This talk is about a nanobody and its target, a cupin type-2 domain-containing protein.

Target sequence: METVELHPKGWGYEKWIVNTDEYCGKLLFFEEGKRCSWHYHKLKDETFYLQSGKMLLYYGDSDDLNLAKDRILEPGDKFHIYRGLRHQMVAVEPSELFEFSTQHFEDDSYRVIKGD

Starting nanobody: QVQLVESGGGLVRPGGSLRLSCAASGSIYRFLSMGWYRQAPGKQRELVARIYKNGVTKYADSVKGRFTISRDNAKNAVYLQMNSLKPEDTAVYYCNAEDLLDPDIEYWGQGTQVTVSS

This is the structural model for those sequences.
């Protein structure tokens, strides 16, 4: 029996379910009104799946958040975050978001604007 | 320096309506969201309604179906239409805005009194 790592964040927490050299799975919990950083990855390719709650996703190919497109995610929605895509999640309600990705590396997060 | 100025508060009978306005001194495109909070004497400040940059709204359960938040981007203003007012809606109502670029930065108005009584 293996223990899931729990990583506190200013916006909630992450549960690190699996991280191998072939794939990674995480559960991200966001408190109401909280947001992660506006950031991108150079190595990670990932898909978000919203399990519960309601989230506002900002995304774009430039560092300028004012130019970002947006998408509402409701339970059952998914969204592909390709390499280099800047993105930020904002929780309209308390939200559970699954991340399915390639391997996670700690130095692969390029934060342009900090989150909560 | 961003300033938020509320207006439209006052005294109203139960069942009545009021419309609150909040004018920002600059472009509201700089905000992730704008909203209304309220605080009654001896109680904690609570969220009433919030509207996000893309138009998504959030309401407290106690006001759903009675209150409507909206905004006018050209006028840099947000509004709260309050219908079917109850004595428990009596509070100081505050306009709030969250900065788009820095989550540590919030802006607050000075508040406007709403009193619902016979």
């Amino acid at each position: 029996m293996e223990t899931v790592e729990l990583h506190p964040k200013g916006w909630g927490y992450e549960k690190w379910i699996v991280n191998t050299d072939e794939y990674c799975g995480k559960l991200l919990f966001f408190e109401e009104g909280k947001r992660c950083s506006w950031h991108y990855h150079k190595l990670k390719d990932e898909t978000f799946y919203l399990q519960s709650g309601k989230m506002l996703l900002y995304y774009g190919d430039s560092d300028d958040l004012n130019l970002a497109k947006d998408r509402i995610l409701e339970p059952g929605d998914k969204f592909h975050i390709y390499r280099g895509l800047r993105h930020q999640m904002v929780a309209v309600e308390p939200s559970e978001l699954f991340e399915f990705s390639t391997q996670h590396f700690e130095d692969d997060s390029y934060r342009v604007i900090k989150g909560d | 320096q961003v300033q938020l100025v509320e207006s439209g508060g006052g005294l109203v009978r139960p069942g009545g309506s009021l419309r609150l306005s909040c004018a920002a001194s600059g472009s509201i495109y700089r905000f992730l969201s704008m909203g209304w909070y309220r605080q009654a004497p001896g109680k904690q400040r609570e969220l009433v309604a919030r509207i996000y940059k893309n138009g998504v709204t959030k309401y407290a359960d106690s006001v759903k179906g009675r209150f409507t938040i909206s905004r006018d981007n050209a006028k840099n203003a947000v509004y709260l239409q309050m219908n079917s007012l109850k004595p428990e809606d009596t509070a100081v109502y505050y306009c709030n805005a969250e900065d788009l670029l820095d989550p540590d930065i919030e802006y607050w108005g000075q508040g406007t009194q709403v009193t619902v009584s016979s």

Residues are numbered sequentially along each chain, and everything here, structures and verdicts on binding alike, was computed, not measured.

## Trial 1: Y52→R, V56→A, P103→L

We began with three swaps at once. There is reason to expect that Y52→R, V56→A and P103→L together make binding to the target much weaker. In the starting design, Y52 and V56, both in CDR2, lay against the target's L56, I72 and V92, with V92 shared between them. P103, in CDR3, rested on the target's R35, K114, G115 and D116. The model could not place the new side chains reliably. A likely factor is that arginine brought charge to a greasy patch, but the three swaps can't be separated. The starting design remained the working design.

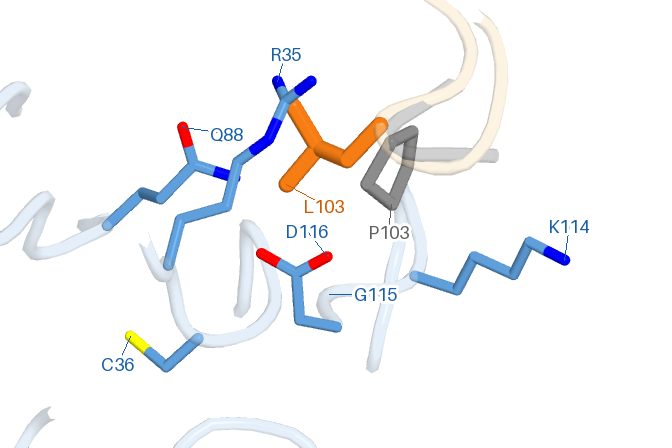
P103→L, new side chain in orange over the old one in gray, laid onto the earlier pose, with the target's R35, K114, G115 and D116 among the residues in blue. Each close-up shows one of several predicted models, with close polar atoms joined by dashes; a bond that most other predictions lack is treated as absent in the text.

## Trial 2: V56→T, K58→F, L101→Y

Next came two swaps in CDR2 and one in CDR3. Note: V56→T, K58→F and L101→Y are together expected to strengthen the complex with the target by a wide margin. T56 kept the old contacts with the target's I72 and V92. K58 had paired its charge with the target's E32; F58 instead lay against E32, V92 and E93, while the binder's R50 took up a salt bridge with E32. Y101 moved from the target's L65 to I113, and K53 gained a hydrogen bond to N66. My inference is that the aromatic ring at 58 added nonpolar contact without leaving E32's charge unanswered, though no single swap can claim the gain. All three went into the working design.

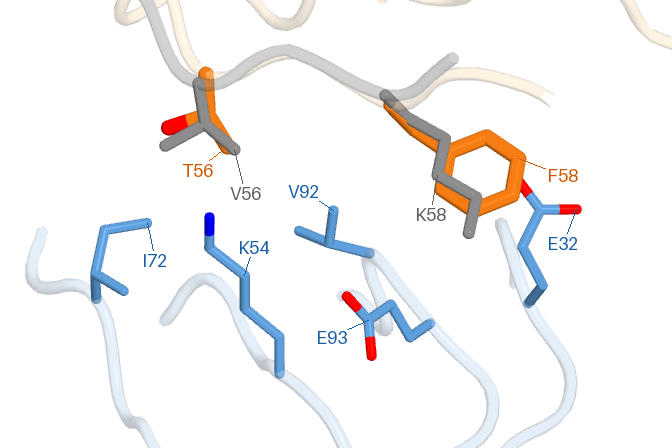
V56→T and K58→F beside the target's E32, I72, V92 and E93.

## Trial 3: Y52→R, N54→F

Both swaps here were in CDR2. With Y52→R and N54→F installed, the binder is predicted to prove a far inferior binder. Y52 had been covering the target's L56, V90 and V92, and N54 had touched L56 and D70 while hydrogen bonding to D70. Neither replacement settled into a dependable position. Phenylalanine cannot make the hydrogen bond that N54 gave to D70, which may be part of the cost, but the pair was tested only together. The working design stood.

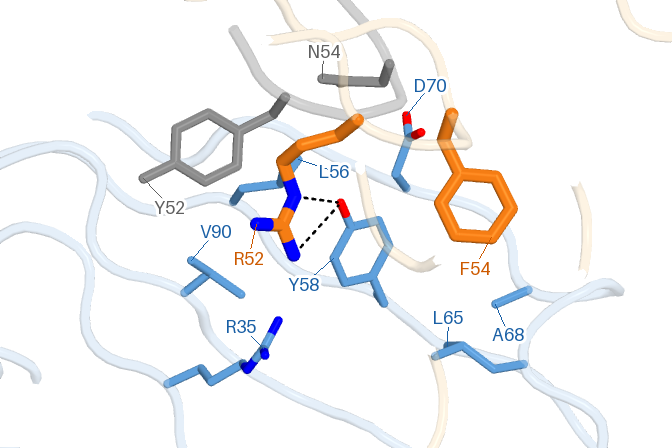
Y52→R and N54→F, with the target's L56, Y58, D70 and V90 nearby.

## Trial 4: L32→Y, D99→K

This trial paired a CDR1 swap with a CDR3 swap. L32→Y with D99→K, binding outlook: predicted strongly negative. L32 had nestled against the target's R35, Y58 and V90, and D99 had hydrogen bonded to R35 through its backbone. The contacts of the new pair could not be modelled with confidence. One plausible reason is charge: K99 put a positive side chain close to the positive R35. What Y32 did by itself stayed unknown. Nothing was carried forward.

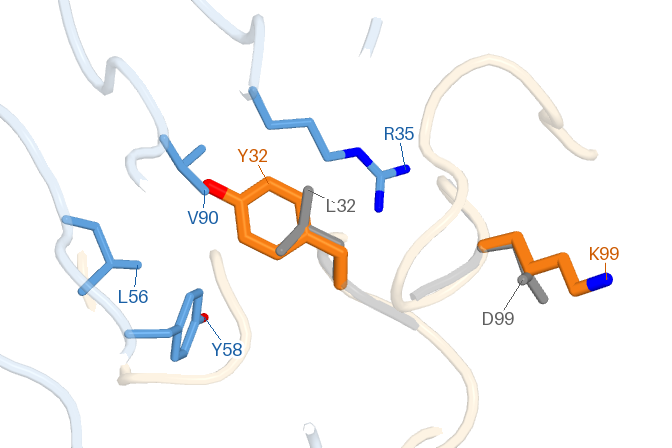
L32→Y and D99→K laid onto the earlier pose, near the target's R35, Y58 and V90.

## Trial 5: D99→I, P103→L

Position 99 came up again, this time alongside 103. Change: D99→I and P103→L. Effect on the binder's hold on the target: much looser, by prediction. D99's backbone had bonded to the target's R35, and P103 had covered R35, K114, G115 and D116. With both replaced, the model gave no trustworthy interface. Isoleucine lacks the negative charge that aspartate placed near R35, which may have mattered, but the trial can't divide the blame. The working design was unchanged.

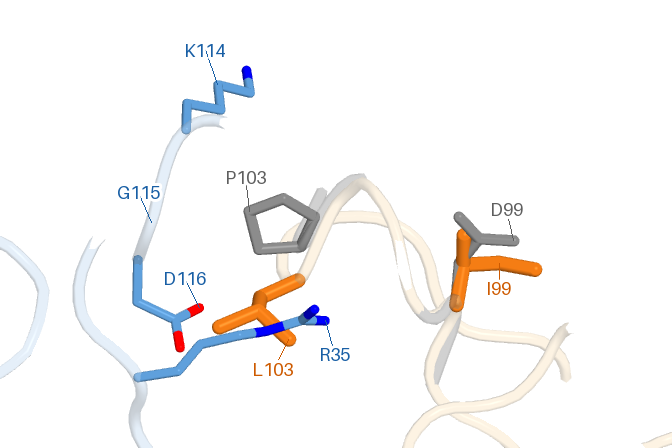
D99→I and P103→L laid onto the earlier pose, with the target's R35, K114, G115 and D116.

## Trial 6: F58→H, L100→Y, D102→L

Three swaps again, one in CDR2 and two in CDR3. The short version for F58→H, L100→Y and D102→L: likely much worse binding, as modelled. F58 had been lying against the target's E32, V92 and E93. L100 had touched L65 and hydrogen bonded to R35 through its backbone, and D102 made only slight contact with R35 and K114. None of the replacements could be positioned with confidence. Losing D102's negative charge beside two positive target residues is a reasonable suspect, but only one of three. The working design stayed put.

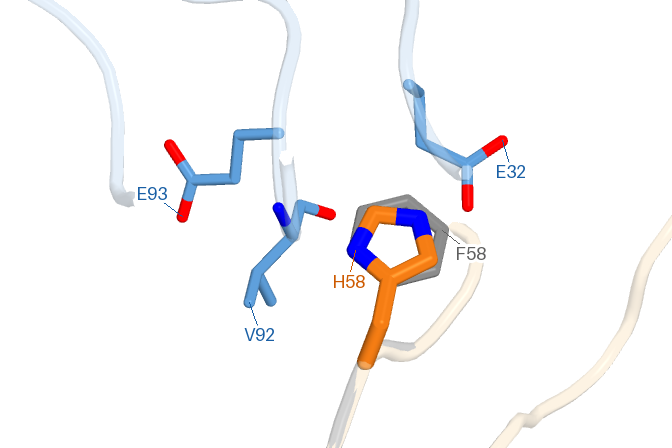
F58→H laid onto the earlier pose, facing the target's E32, V92 and E93.

## Trial 7: Y52→F

Now a single swap in CDR2, removing one hydroxyl group. There is reason to expect that Y52→F makes binding to the target weaker. The drop was plain rather than drastic. F52 lay against the same three target residues as Y52 had, L56, V90 and V92, so the listed contacts don't explain the loss. The hydroxyl is the only thing removed, so it presumably helped in some way the contacts don't capture. Y52 stayed.

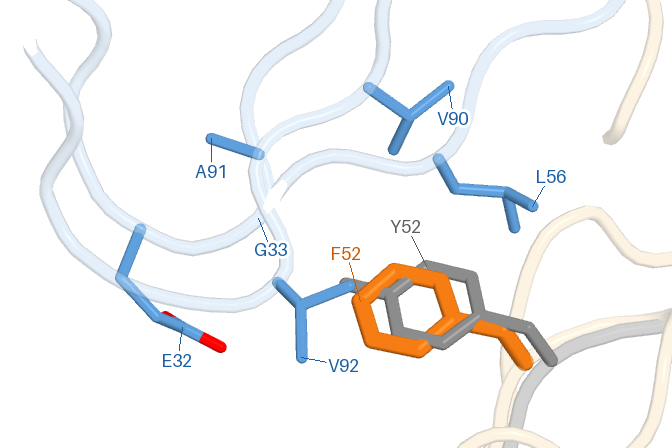
Y52→F, with the target's L56, V90 and V92 around it.

## Trial 8: Y52→V

The same position was tested with a smaller side chain. Note: Y52→V is expected to weaken the complex with the target severely. Y52's contacts with the target's L56, V90 and V92 gave way to an interface the model could not settle. Valine is nonpolar, as this patch would seem to welcome, but it is much smaller than tyrosine and has no ring, so it probably covered too little. The tyrosine was kept.

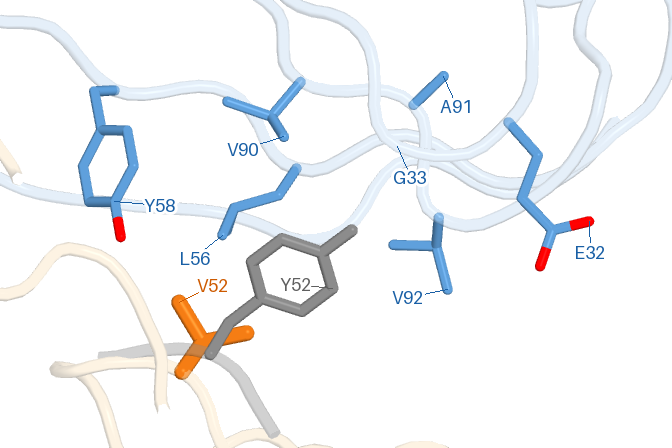
Y52→V beside the target's L56, V90 and V92.

## Trial 9: Y52→L, K53→W

Two neighbors in CDR2 changed together. With Y52→L and K53→W installed, the binder is predicted to prove a far inferior binder. Y52 had its usual place over the target's L56, V90 and V92, and K53 had hydrogen bonded to N66. No reliable arrangement emerged for either new residue. Leucine, like valine, offers no aromatic ring, which may account for some of the loss; tryptophan's share is unresolved. The working design went on as before.

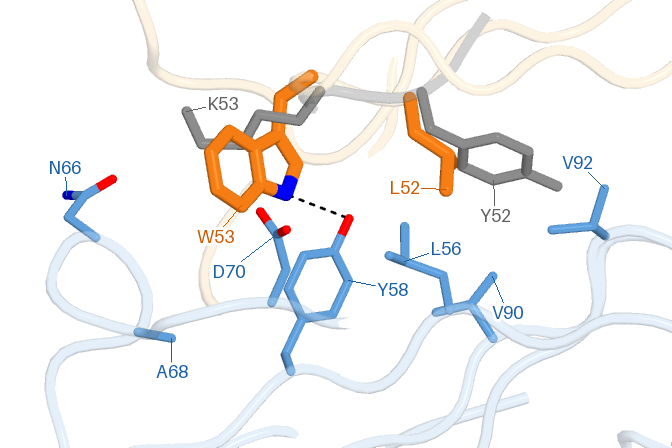
Y52→L and K53→W, with the target's L56, N66, V90 and V92.

## Trial 10: L32→F

Back to CDR1 for a single swap. L32→F, binding outlook: predicted positive. L32 had touched the target's R35, Y58 and V90; F32 kept R35 and V90 but let go of Y58. Over in CDR2, the binder's N54 picked up Y58, with a backbone hydrogen bond as well as direct contact, and K53 now lay against N66. The flat aromatic ring probably suited the mixed surface of R35 and V90, and the swap was tested alone, so the predicted gain belongs to it. F32 joined the working design.

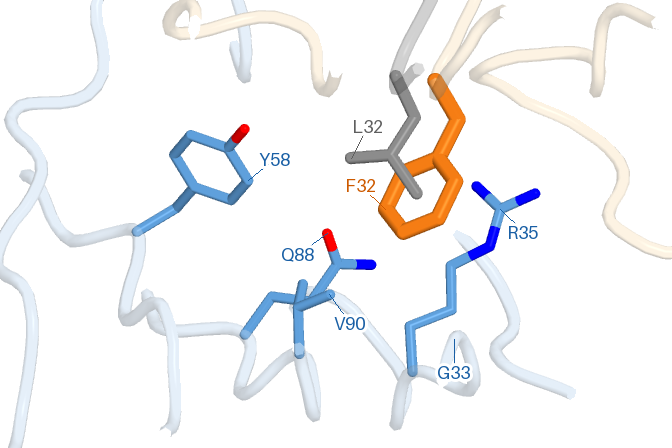
L32→F, with the target's R35, Y58 and V90.

## Trial 11: R30→S

This was another CDR1 swap, from a large charged residue to a small polar one. Change: R30→S. Effect on the binder's hold on the target: neither tighter nor looser, by prediction. R30 had no steady contact with the target, and neither did S30. A residue that touches nothing would be expected to matter little. R30 was retained.

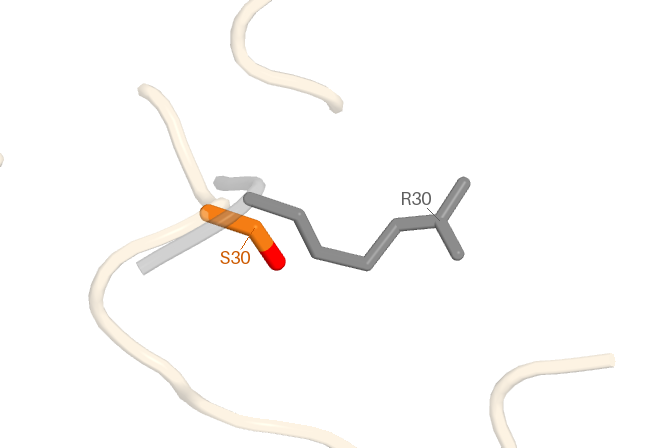
R30→S, with no target residue close enough to be drawn.

## Trial 12: K53→P, L100→D

One swap fell in CDR2 and one in CDR3. The short version for K53→P with L100→D: likely much worse binding, as modelled. K53 had both touched and hydrogen bonded to the target's N66. L100 had leaned on L65, with its backbone bonded to R35. Both sets of contacts became uncertain. Proline has no side-chain group to replace lysine's hydrogen bond, which may have contributed, though D100 could equally be at fault. Neither was adopted.

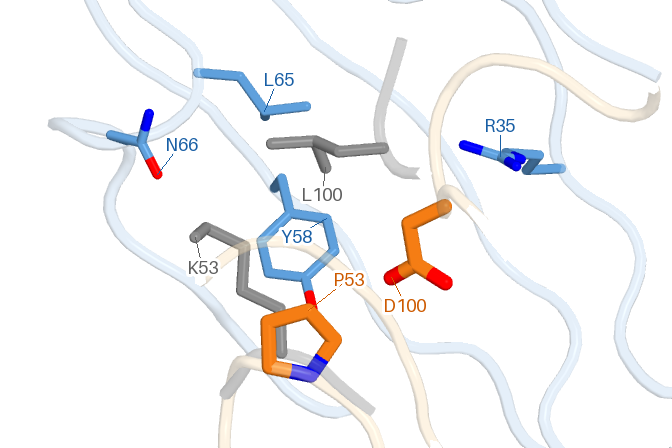
K53→P and L100→D laid onto the earlier pose, near the target's R35, L65 and N66.

## Trial 13: T56→A, D102→N

Here a CDR2 residue was trimmed and a CDR3 residue lost its charge. There is reason to expect that T56→A and D102→N together make binding to the target weaker. T56 had rested on the target's I72 and V92; A56 only grazed I72. D102, by now in a salt bridge with K114, became N102, which had just slight contact with R35 and K114. The neutral asparagine could not keep that salt bridge, a likely part of the loss, but the smaller residue at 56 may share it. The working design held.

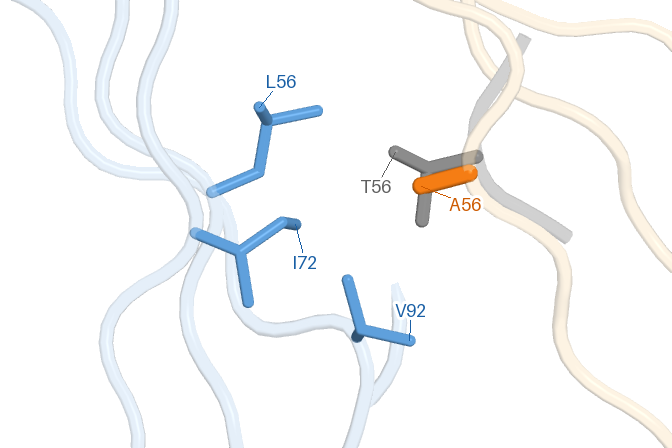
T56→A, with the target's L56, I72 and V92.

## Trial 14: T56→R

Position 56 was then tested alone. Note: T56→R is expected to weaken the complex with the target severely. T56's contacts with the target's I72 and V92 were replaced by a placement the model could not vouch for. A long, charged side chain is a poor match for two nonpolar neighbors, which is the likeliest explanation. T56 remained.

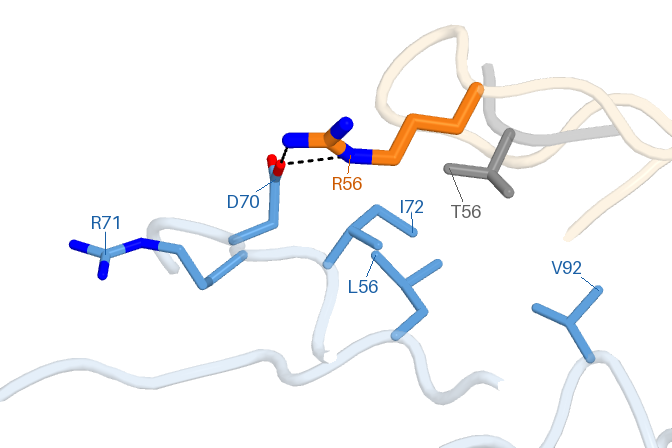
T56→R near the target's I72, V92 and D70.

## Trial 15: Y29→A, S33→A

Two CDR1 residues were cut back to alanine. With Y29→A and S33→A installed, the binder is predicted to prove a superior binder. Position 29 made only slight contact with the target's N66 before and after, and position 33 had no steady contact either way. Elsewhere, L100 gained contact with N66 while Y101 gave up a hydrogen bond to it. Those small shifts don't clearly explain the gain, and the two swaps weren't separated. Both entered the working design.

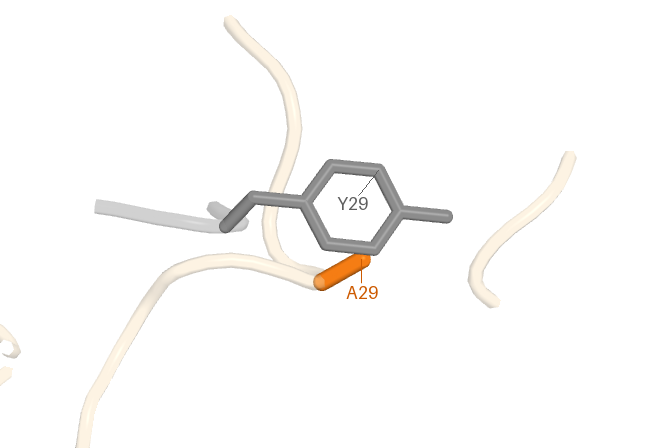
Y29→A, with no target residue close enough to be drawn.

## Trial 16: P103→W

The last swap was in CDR3. P103→W, binding outlook: predicted strongly negative. W103 still lay against the target's K114, G115 and D116, and its side chain gained a hydrogen bond to G115's backbone, but contact with R35 was gone. The binder's D102 and D104 both lost their salt bridges with K114, and L100 lost its touch on N66. The bulky ring probably disturbed the acidic residues around it, costing more than it gave. P103 stayed.

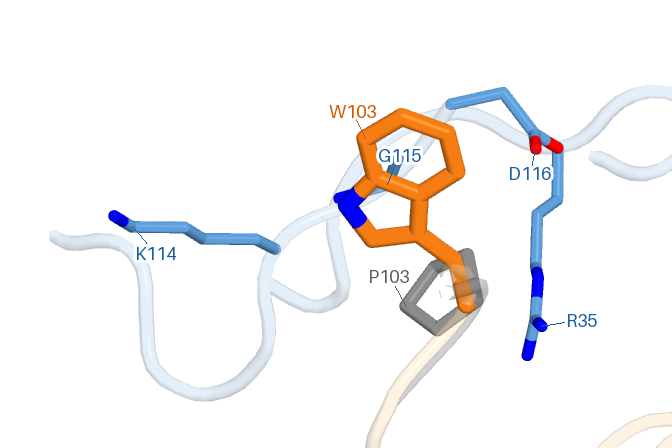
P103→W, with the target's R35, K114, G115 and D116.

## Where the design ended

The overall best was the design from trial 15, with six changes from the start: Y29→A, L32→F, S33→A, V56→T, K58→F and L101→Y. It was predicted to bind far better than the starting nanobody.

Final nanobody: QVQLVESGGGLVRPGGSLRLSCAASGSIARFFAMGWYRQAPGKQRELVARIYKNGTTFYADSVKGRFTISRDNAKNAVYLQMNSLKPEDTAVYYCNAEDLYDPDIEYWGQGTQVTVSS

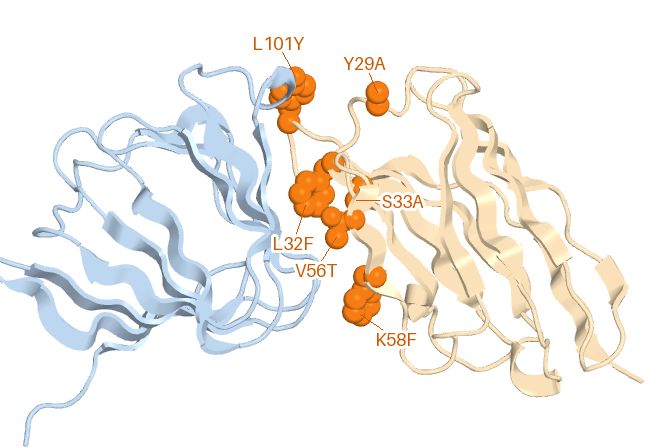
The whole final complex, target in pale blue and binder in pale orange, with the side chains that differ from the start as orange spheres.

## What this target wants from a binder

The predictions favor an aromatic anchor at the center of CDR2. Over the target's L56, V90 and V92, Y52 outdid every replacement tried; phenylalanine came closest, so both the ring and its hydroxyl seem worth keeping. Next door, position 56 favors a small side chain that still reaches I72 and V92. Threonine served, arginine alone was badly received, and alanine did poorly, though only in company.

Phenylalanine looks good at 32, against R35 and V90, and probably at 58, where R50 can answer E32's charge. K53 and N54 are best left as polar partners for N66 and D70, although their replacements were never tested alone.

In CDR3, the predictions favor negative charge facing the target's K114, from D102 and D104, and a compact P103 beside them. D99 and L100, whose backbones bond to R35, are safest untouched, with the caution that their swaps always came in groups. What to avoid, then, is charge pushed into the nonpolar patch under CDR2, bulk at 103, and the loss of acidic residues near K114.